# Editing a minibinder against a Streptomyces peptidase inhibitor

The target was a peptidase inhibitor from Streptomyces, or possibly one domain of it: MRFTRIAVVASTLALAGGGMVATAGSAQAAKSDCPKTYLCSWAVPSFVGTPGKVAGNNSNLRQYTKFANSRSMYNNGTSCSVRVWSGTYQTGSSVVFKIGYQLSETKNSVLKNGAGSNRWC

The starting design was a minibinder of 63 residues: MTQEEYFARVRDDMRRRRRAGLPPSDFTREDLEALAALPGPVSAREYQELLALVDEDERRRAA

Computed backbone of the complex, before any changes:
């Protein structure tokens, strides 16, 4: 007769304790650091940490580490879409971010190698 | 791109910026810790190399 109860109890208790994640809105808080009328970019997916941020049209976003190495991006513009190119000076592939659009992960997009330029409207 | 490859890309970008005399990056220790918490292996050496660059850029920004 086998009464090996230890593995069932110990394993489940340890995993349950370690799996709990505080639901503080860290992704929401990081997006709140993106000012209105700005395009913002994080070097980490899901808008974690302090964004790099730009206003207006930019021909060379690659001068900014968080745009060159973008992992998430947010258009907090109030008036129109922003087009973002992979290359500088509007070269390479592009994507349009409508007002309020949030890209939580760049790695499966045309921006997988970072952002090089942007233009509003 | 794997987690290890992304760490290397950020490291190489920070090194290029320093060699070119550009301003320190705005990549922070908070960003590094958040990146390291993502799934995927990163060697202790790769982590420490990027951390050293991040700490140096923090010092440069404070100066």
């Amino acid at each position: 007769m086998r009464f090996t109860r230890i593995a069932v109890v110990a394993s489940t208790l340890a995993l349950a304790g370690g799996g709990m994640v505080a639901t503080a809105g860290s992704a929401q808080a990081a997006k709140s650091d993106c000012p209105k009328t700005y395009l913002c970019s994080w070097a980490v997916p899901s808008f974690v940490g302090t964004p790099g941020k730009v206003a207006g049209n930019n021909s060379n976003l690659r001068q900014y580490t968080k745009f060159a190495n973008s992992r998430s991006m947010y258009n907090n513009g109030t008036s129109c879409s922003v087009r973002v190119w992979s290359g500088t000076y509007q070269t390479g592939s592009s994507v349009v971010f409508k007002i309020g659009y949030q890209l939580s992960e760049t790695k499966n997009s045309v921006l997988k190698n970072g952002a090089g330029s942007n233009r509003w409207c | 791109m794997t987690q290890e490859e992304y760490f290397a890309r950020v490291r190489d970008d920070m090194r290029r910026r320093r060699r070119a005399g550009l301003p320190p990056s705005d990549f922070t220790r908070e960003d590094l810790e958040a990146l390291a918490a993502l799934p995927g292996p990163v060697s202790a050496r790769e982590y420490q190399e990027l951390l050293a660059l991040v700490d140096e850029d923090e010092r440069r920004r404070a100066a």

The site centred on the target's Asn69, a loop residue flanked by Arg71 on a strand and by Gln63, Thr65 and Lys66 in helical turns. Two more target loops contributed Ala43, Val44, Pro45 and Val48, and Lys112 and Asn113. The binder's first helix gathered Tyr6, Arg9, Val10 and Asp13 around Asn69, its following loop lay against Thr65 and Lys66, and its second helix reached Lys66 and the two valines.

All structures and binding outcomes here were computed, and none was checked by experiment. Each step edited the running best and was compared with it.

## The first helix at Asn69 and Asn113

Step 1 was R9G+F27W, and with it the binder was predicted to hold the target less tightly. The binder's Arg9 had hydrogen bonded to the target's Asn69 and Lys112 backbone while resting against Asn113. Glycine only grazed Asn69. In the binder's loop, Trp27 kept the phenylalanine's contacts with target Ala43 and Thr65 and added Lys66, while binder Asp31 gained a hydrogen bond to the target's Thr50 backbone. Losing arginine was a plausible cause, but the pair did not isolate it.

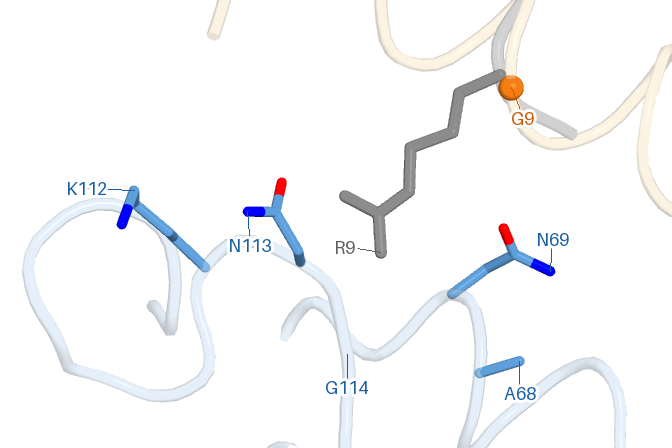
R9G near the target's Asn69, Lys112 and Asn113, with the old side chain gray, the new one orange and target residues blue. These views use one predicted model apiece and draw its polar contacts as dashes; only those that persist from model to model count as bonds in the text.

In step 2, R9I left the binder with a far weaker predicted grip. The variant could not be placed confidently on the target, so its contacts were unknown. Isoleucine is short, branched and nonpolar, and its side chain could not have replaced arginine's hydrogen bonds.

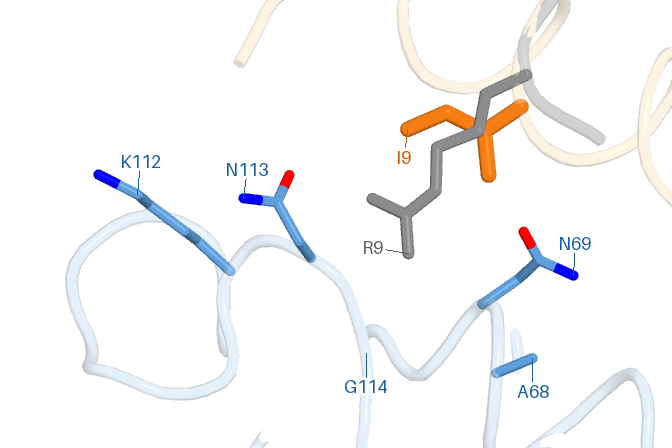
R9I laid onto the earlier design's pose, beside the target's Asn69, Lys112 and Asn113.

## The second helix and the patch around Val44

Step 3 swapped in R17P+L35M, and the design came out a weaker binder in the prediction. In the second helix, Met35 settled against the target's Val44, which leucine had only brushed, and binder Leu38 joined it. In the first helix, Pro17 lost arginine's hydrogen bond to the target's Gln63 backbone and found no lasting contact. Binder Ser25 also came off target Thr65. Proline lacks a backbone NH and may have disturbed the helix, though either edit could have contributed.

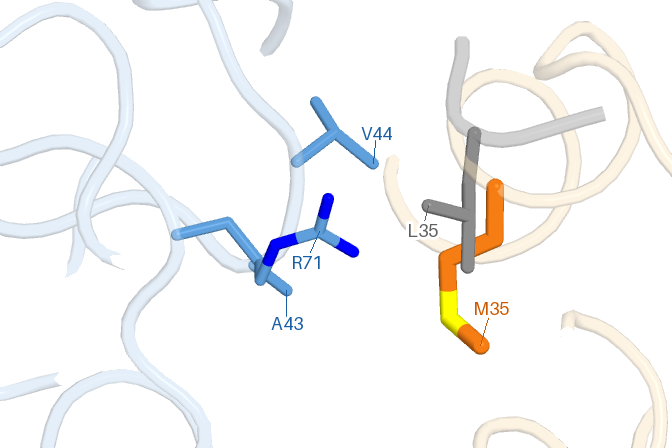
L35M beside the target's Ala43, Val44 and Arg71.

For step 4, L35F+E49D, predicted affinity went down. The binder's Phe35 and Leu38 both leaned on target Val44, and binder Glu30 gained a hydrogen bond to target Thr50. However, the binder's Tyr6 lost its hydrogen bonds to the backbones of target Ala43 and Asn69, along with its packing against Asn69. Position 49, in the binder's third helix, made no consistent contact with either side chain.

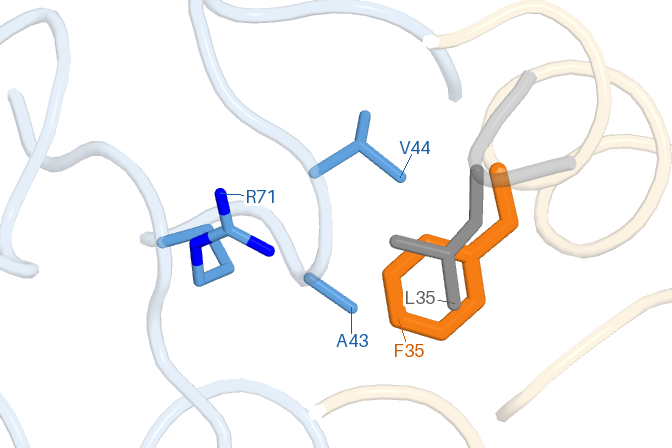
L35F beside the target's Ala43, Val44 and Arg71.

## The loop over Thr65 and Lys66

With D26N+F27Y in step 5, the modelled binder appeared to bind less tightly. Its Asn26 still lay against the target's Lys66, but the hydrogen bond from Asp26's backbone to that lysine was gone. Binder Tyr27 kept target Ala43 and Thr65 and added Lys66. Removing a negative charge beside a lysine may have mattered too, although neither edit was tried alone.

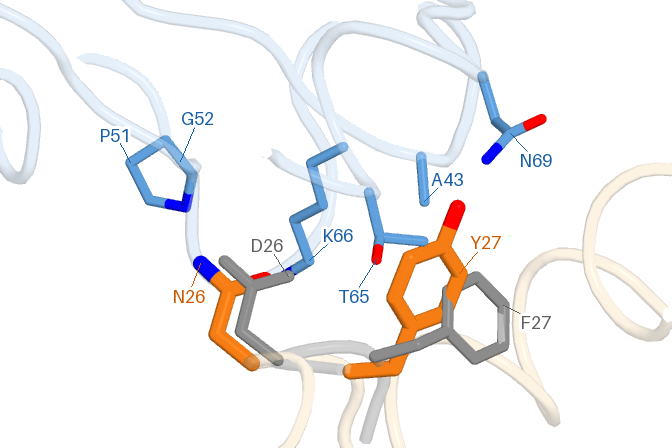
D26N+F27Y near the target's Ala43, Thr65 and Lys66.

## Around Asn69, Arg71 and Ala43

Step 6, R9L, left the binder binding far less tightly, according to the prediction. No reliable bound arrangement emerged to set against Arg9's contacts with the target's Asn69, Lys112 and Asn113. Leucine suits helices better than isoleucine, so their shared result pointed to the loss of arginine's reach and polar tip more than to helix stability.

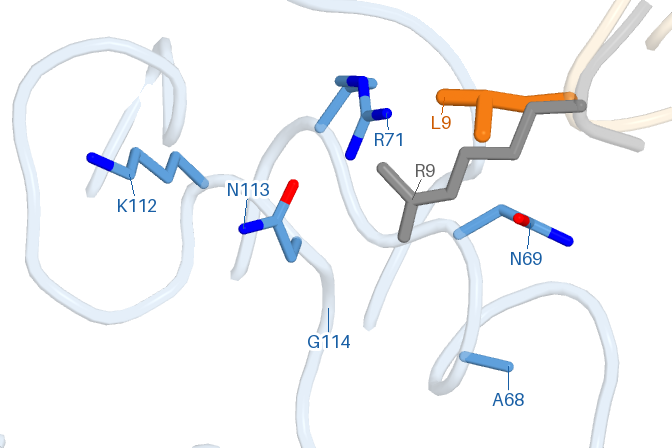
R9L near the target's Asn69, Arg71, Lys112 and Asn113.

Swapping in Y6E at step 7 gave a much weaker predicted binder, again with an uncertain position on the target. The binder's Tyr6 had combined backbone hydrogen bonds with a ring lying against target Asn69 and Arg71. Glutamate might seem a natural partner for that arginine, but opposite charge apparently could not stand in for the ring.

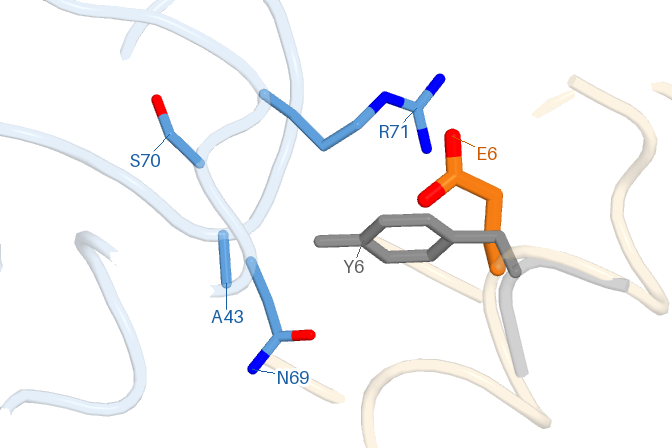
Y6E laid onto the earlier design's pose, near the target's Ala43, Asn69 and Arg71.

Step 8 tried L35F alone, and computed affinity fell. The binder's Phe35 and Leu38 again met target Val44, and its Asp31 bonded to the target's Thr50 backbone. As in step 4, binder Tyr6 lost its hold on target Ala43 and Asn69. The repeat suggested that a bulky ring in the second helix could improve local packing while displacing the first helix's contacts.

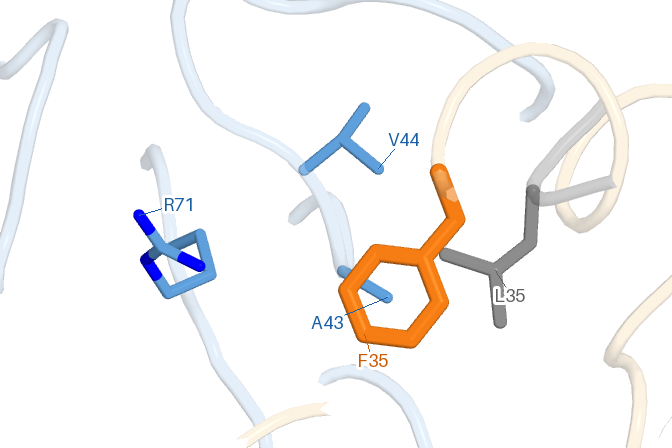
L35F with the target's Ala43, Val44 and Arg71.

With Y6V in step 9, the binder was expected to bind less tightly. Valine only skimmed the target's Arg71 and made none of tyrosine's contacts with Ala43 or Asn69. It was probably too short to cover this surface. The starting design remained the running best.

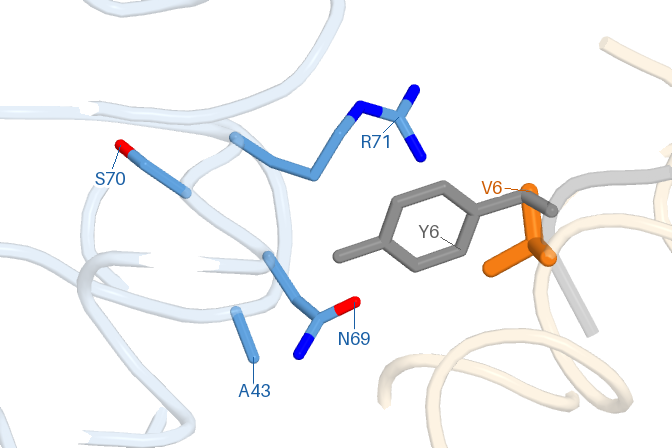
Y6V near the target's Ala43, Asn69 and Arg71.

## Along the target from Arg62 to Asn69

In step 10, R17H left the binder with a tighter predicted hold and became part of the running best. Binder Arg17 had hydrogen bonded to the backbone of target Gln63. His17 bonded to the backbone of target Arg62 instead and nestled against Gln63, as did binder Leu22, while binder Ser25 gave up its packing against target Thr65. A compact, mostly neutral ring may have suited the neighbourhood of Arg62 better than another long, positive side chain.

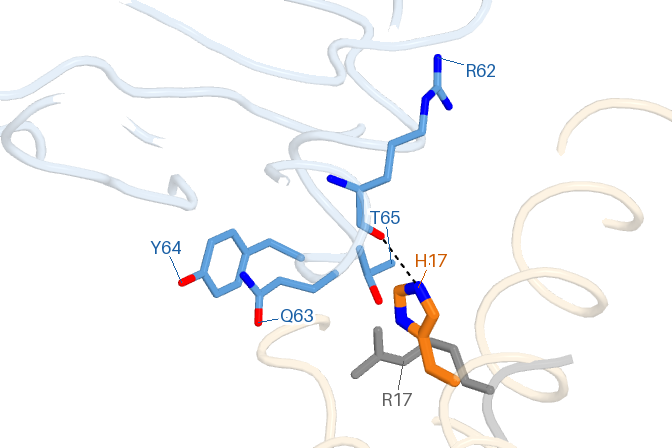
R17H beside the target's Arg62, Gln63, Tyr64 and Thr65.

Step 11 added R9N+A34M, and the design ended up a far weaker binder in the model. In the running best, Arg9 hydrogen bonded to the target's Asn69 and to the backbones of Ala68, Lys112 and Asn113, despite the like charge of target Arg62 nearby. Asn9 scarcely reached Asn69. In the second helix, Met34 traded alanine's contact with target Val44 for Val48, and binder Leu22 left target Gln63. Polarity without length seemed insufficient at position 9, though A34M may have shared the blame.

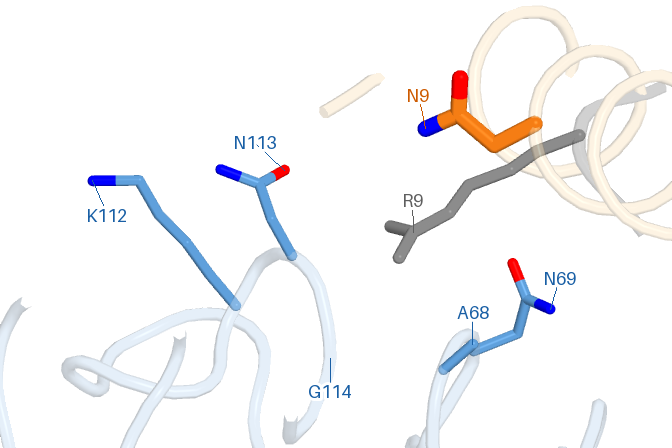
R9N near the target's Ala68, Asn69, Lys112 and Asn113.

At step 12, S25R sent predicted affinity sharply down. Ser25, in the binder's loop, had been only lightly touching target Thr65, and the variant had no dependable placement, so contacts could not explain the drop. Crowding or repulsion from the target's positive residues was possible.

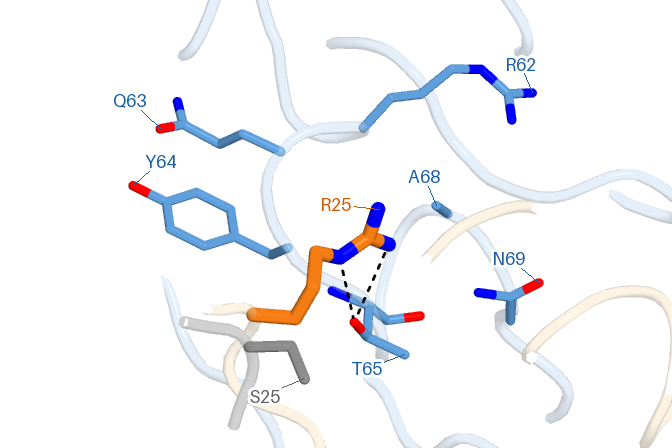
S25R near the target's Arg62, Gln63, Thr65 and Asn69.

With V10L in step 13, the modelled binder appeared to bind more tightly, and the edit joined R17H in the running best. Both valine and leucine rested against the target's Asn69, so no new partner explained the gain. Leucine's extra carbon may have filled the space better, or its greater liking for helices may have steadied the first helix.

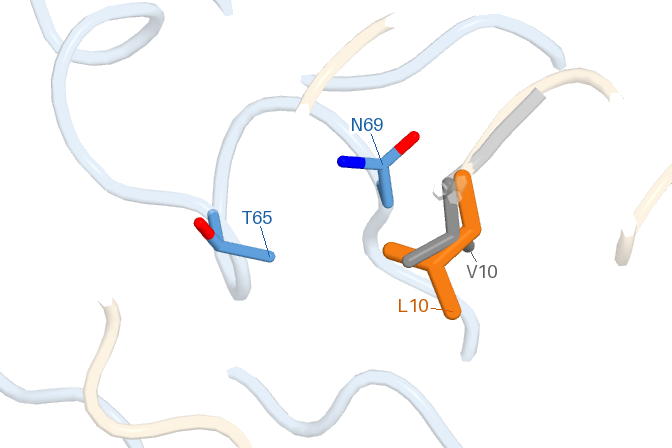
V10L beside the target's Thr65 and Asn69.

## The surface from Thr65 to Arg71

Step 14, M14L+P41V, left the binder holding on far less tightly in the prediction. Leu14, in the first helix, only grazed target Thr65, as methionine had. Val41, in a binder loop, brushed target Arg71 where proline had made no regular contact.

Larger changes appeared elsewhere. The binder's Asp13 and His17 both formed hydrogen bonds to target Thr65, and its Ala34 picked up target Val48, but Asp13 stopped packing against target Asn69 and His17 let go of target Arg62 and Gln63. The first helix may have shifted, through either edit or both.

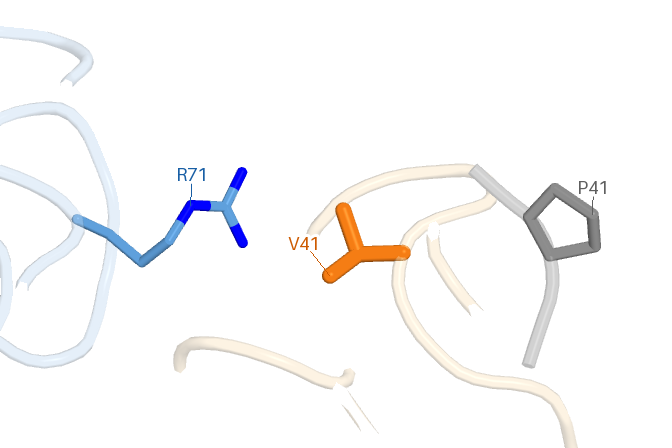
P41V near the target's Arg71, with the old binder laid onto the new pose.

Swapping in Y6W+E46A at step 15 produced a stronger predicted binder, and both edits were carried forward. By then the binder's Tyr6 no longer made its original hydrogen bonds and lay only against target Arg71. Trp6 covered both Arg71 and Asn69. Position 46, in the binder's third helix, had no stable target contact before or after. The broader ring offered a plausible explanation, but alanine's effect on charge or helix stability could not be separated from it.

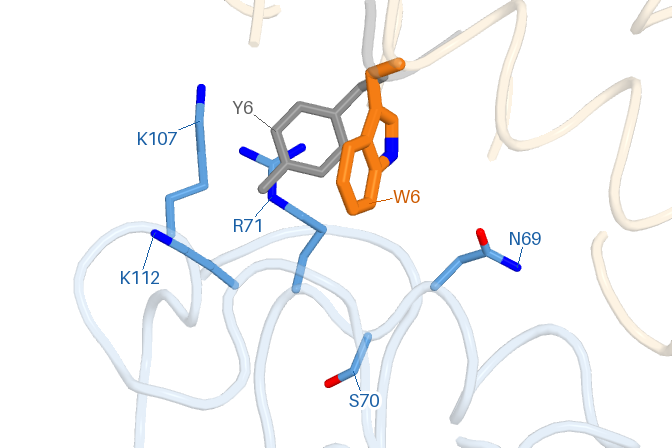
Y6W near the target's Asn69, Arg71, Lys107 and Lys112.

For step 16, L10F, computed affinity dropped steeply. The binder's Phe10 kept leucine's contact with target Asn69 and added Ala43 and Thr65. Binder Phe27 reached target Lys66, and binder Asp31 bonded to the target's Thr50 backbone. Yet binder Ser25 exchanged a hydrogen bond to Thr65 for simple packing, and binder Leu35 lost its contact with target Val44. The ring may have been too large, gaining contacts by pushing its neighbours out of place.

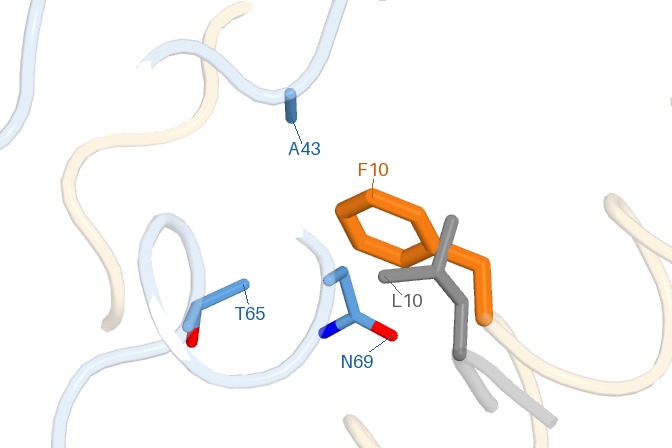
L10F beside the target's Ala43, Thr65 and Asn69.

## The whole interface

The best design was the one from step 15, carrying Y6W+V10L+R17H+E46A. It was predicted to bind far better than the start, with a confidently modelled interface.

Its sequence was: MTQEEWFARLRDDMRRHRRAGLPPSDFTREDLEALAALPGPVSARAYQELLALVDEDERRRAA

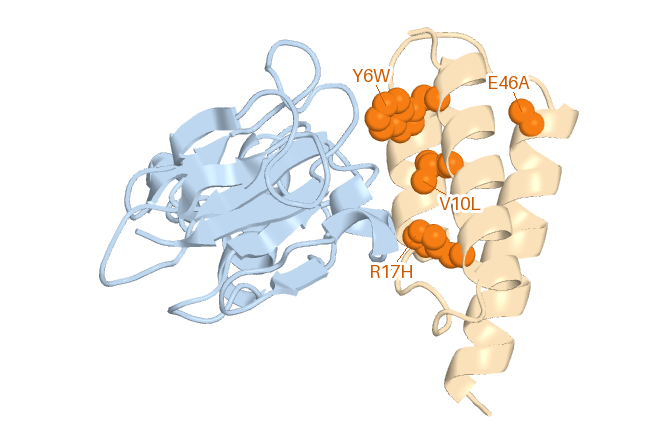
The final complex, with the target pale blue, the binder pale orange and the side chains that differ from the start as orange spheres.

The predictions favored a first helix fitted closely around the target's Asn69. Binder position 9 called for arginine, long and polar enough to reach both Asn69 and the neighbouring target backbone, and every variant without it fared worse. Position 6 suited a broad aromatic ring across target Asn69 and Arg71, although tryptophan was tried only alongside E46A. Position 10 preferred leucine to both smaller valine and larger phenylalanine, and position 17 preferred histidine against target Arg62 and Gln63. Binder Asp13, never edited, also hydrogen bonded to Asn69.

Beyond that helix, the favored design kept a small Ser25 at target Thr65, Phe27 across target Ala43 and Thr65, and Asp26 and Asp31 at target Lys66, the latter in a salt bridge. Its nonpolar Ala34, Leu35 and Leu38 covered the target's Val44 and Pro45.

The predictions argued against nonpolar replacements at binder position 9, glutamate or valine at 6, arginine at 25, and phenylalanine at 10 or 35. Extra packing from a larger side chain was a poor trade whenever it cost the hydrogen bonds already holding the binder to this site.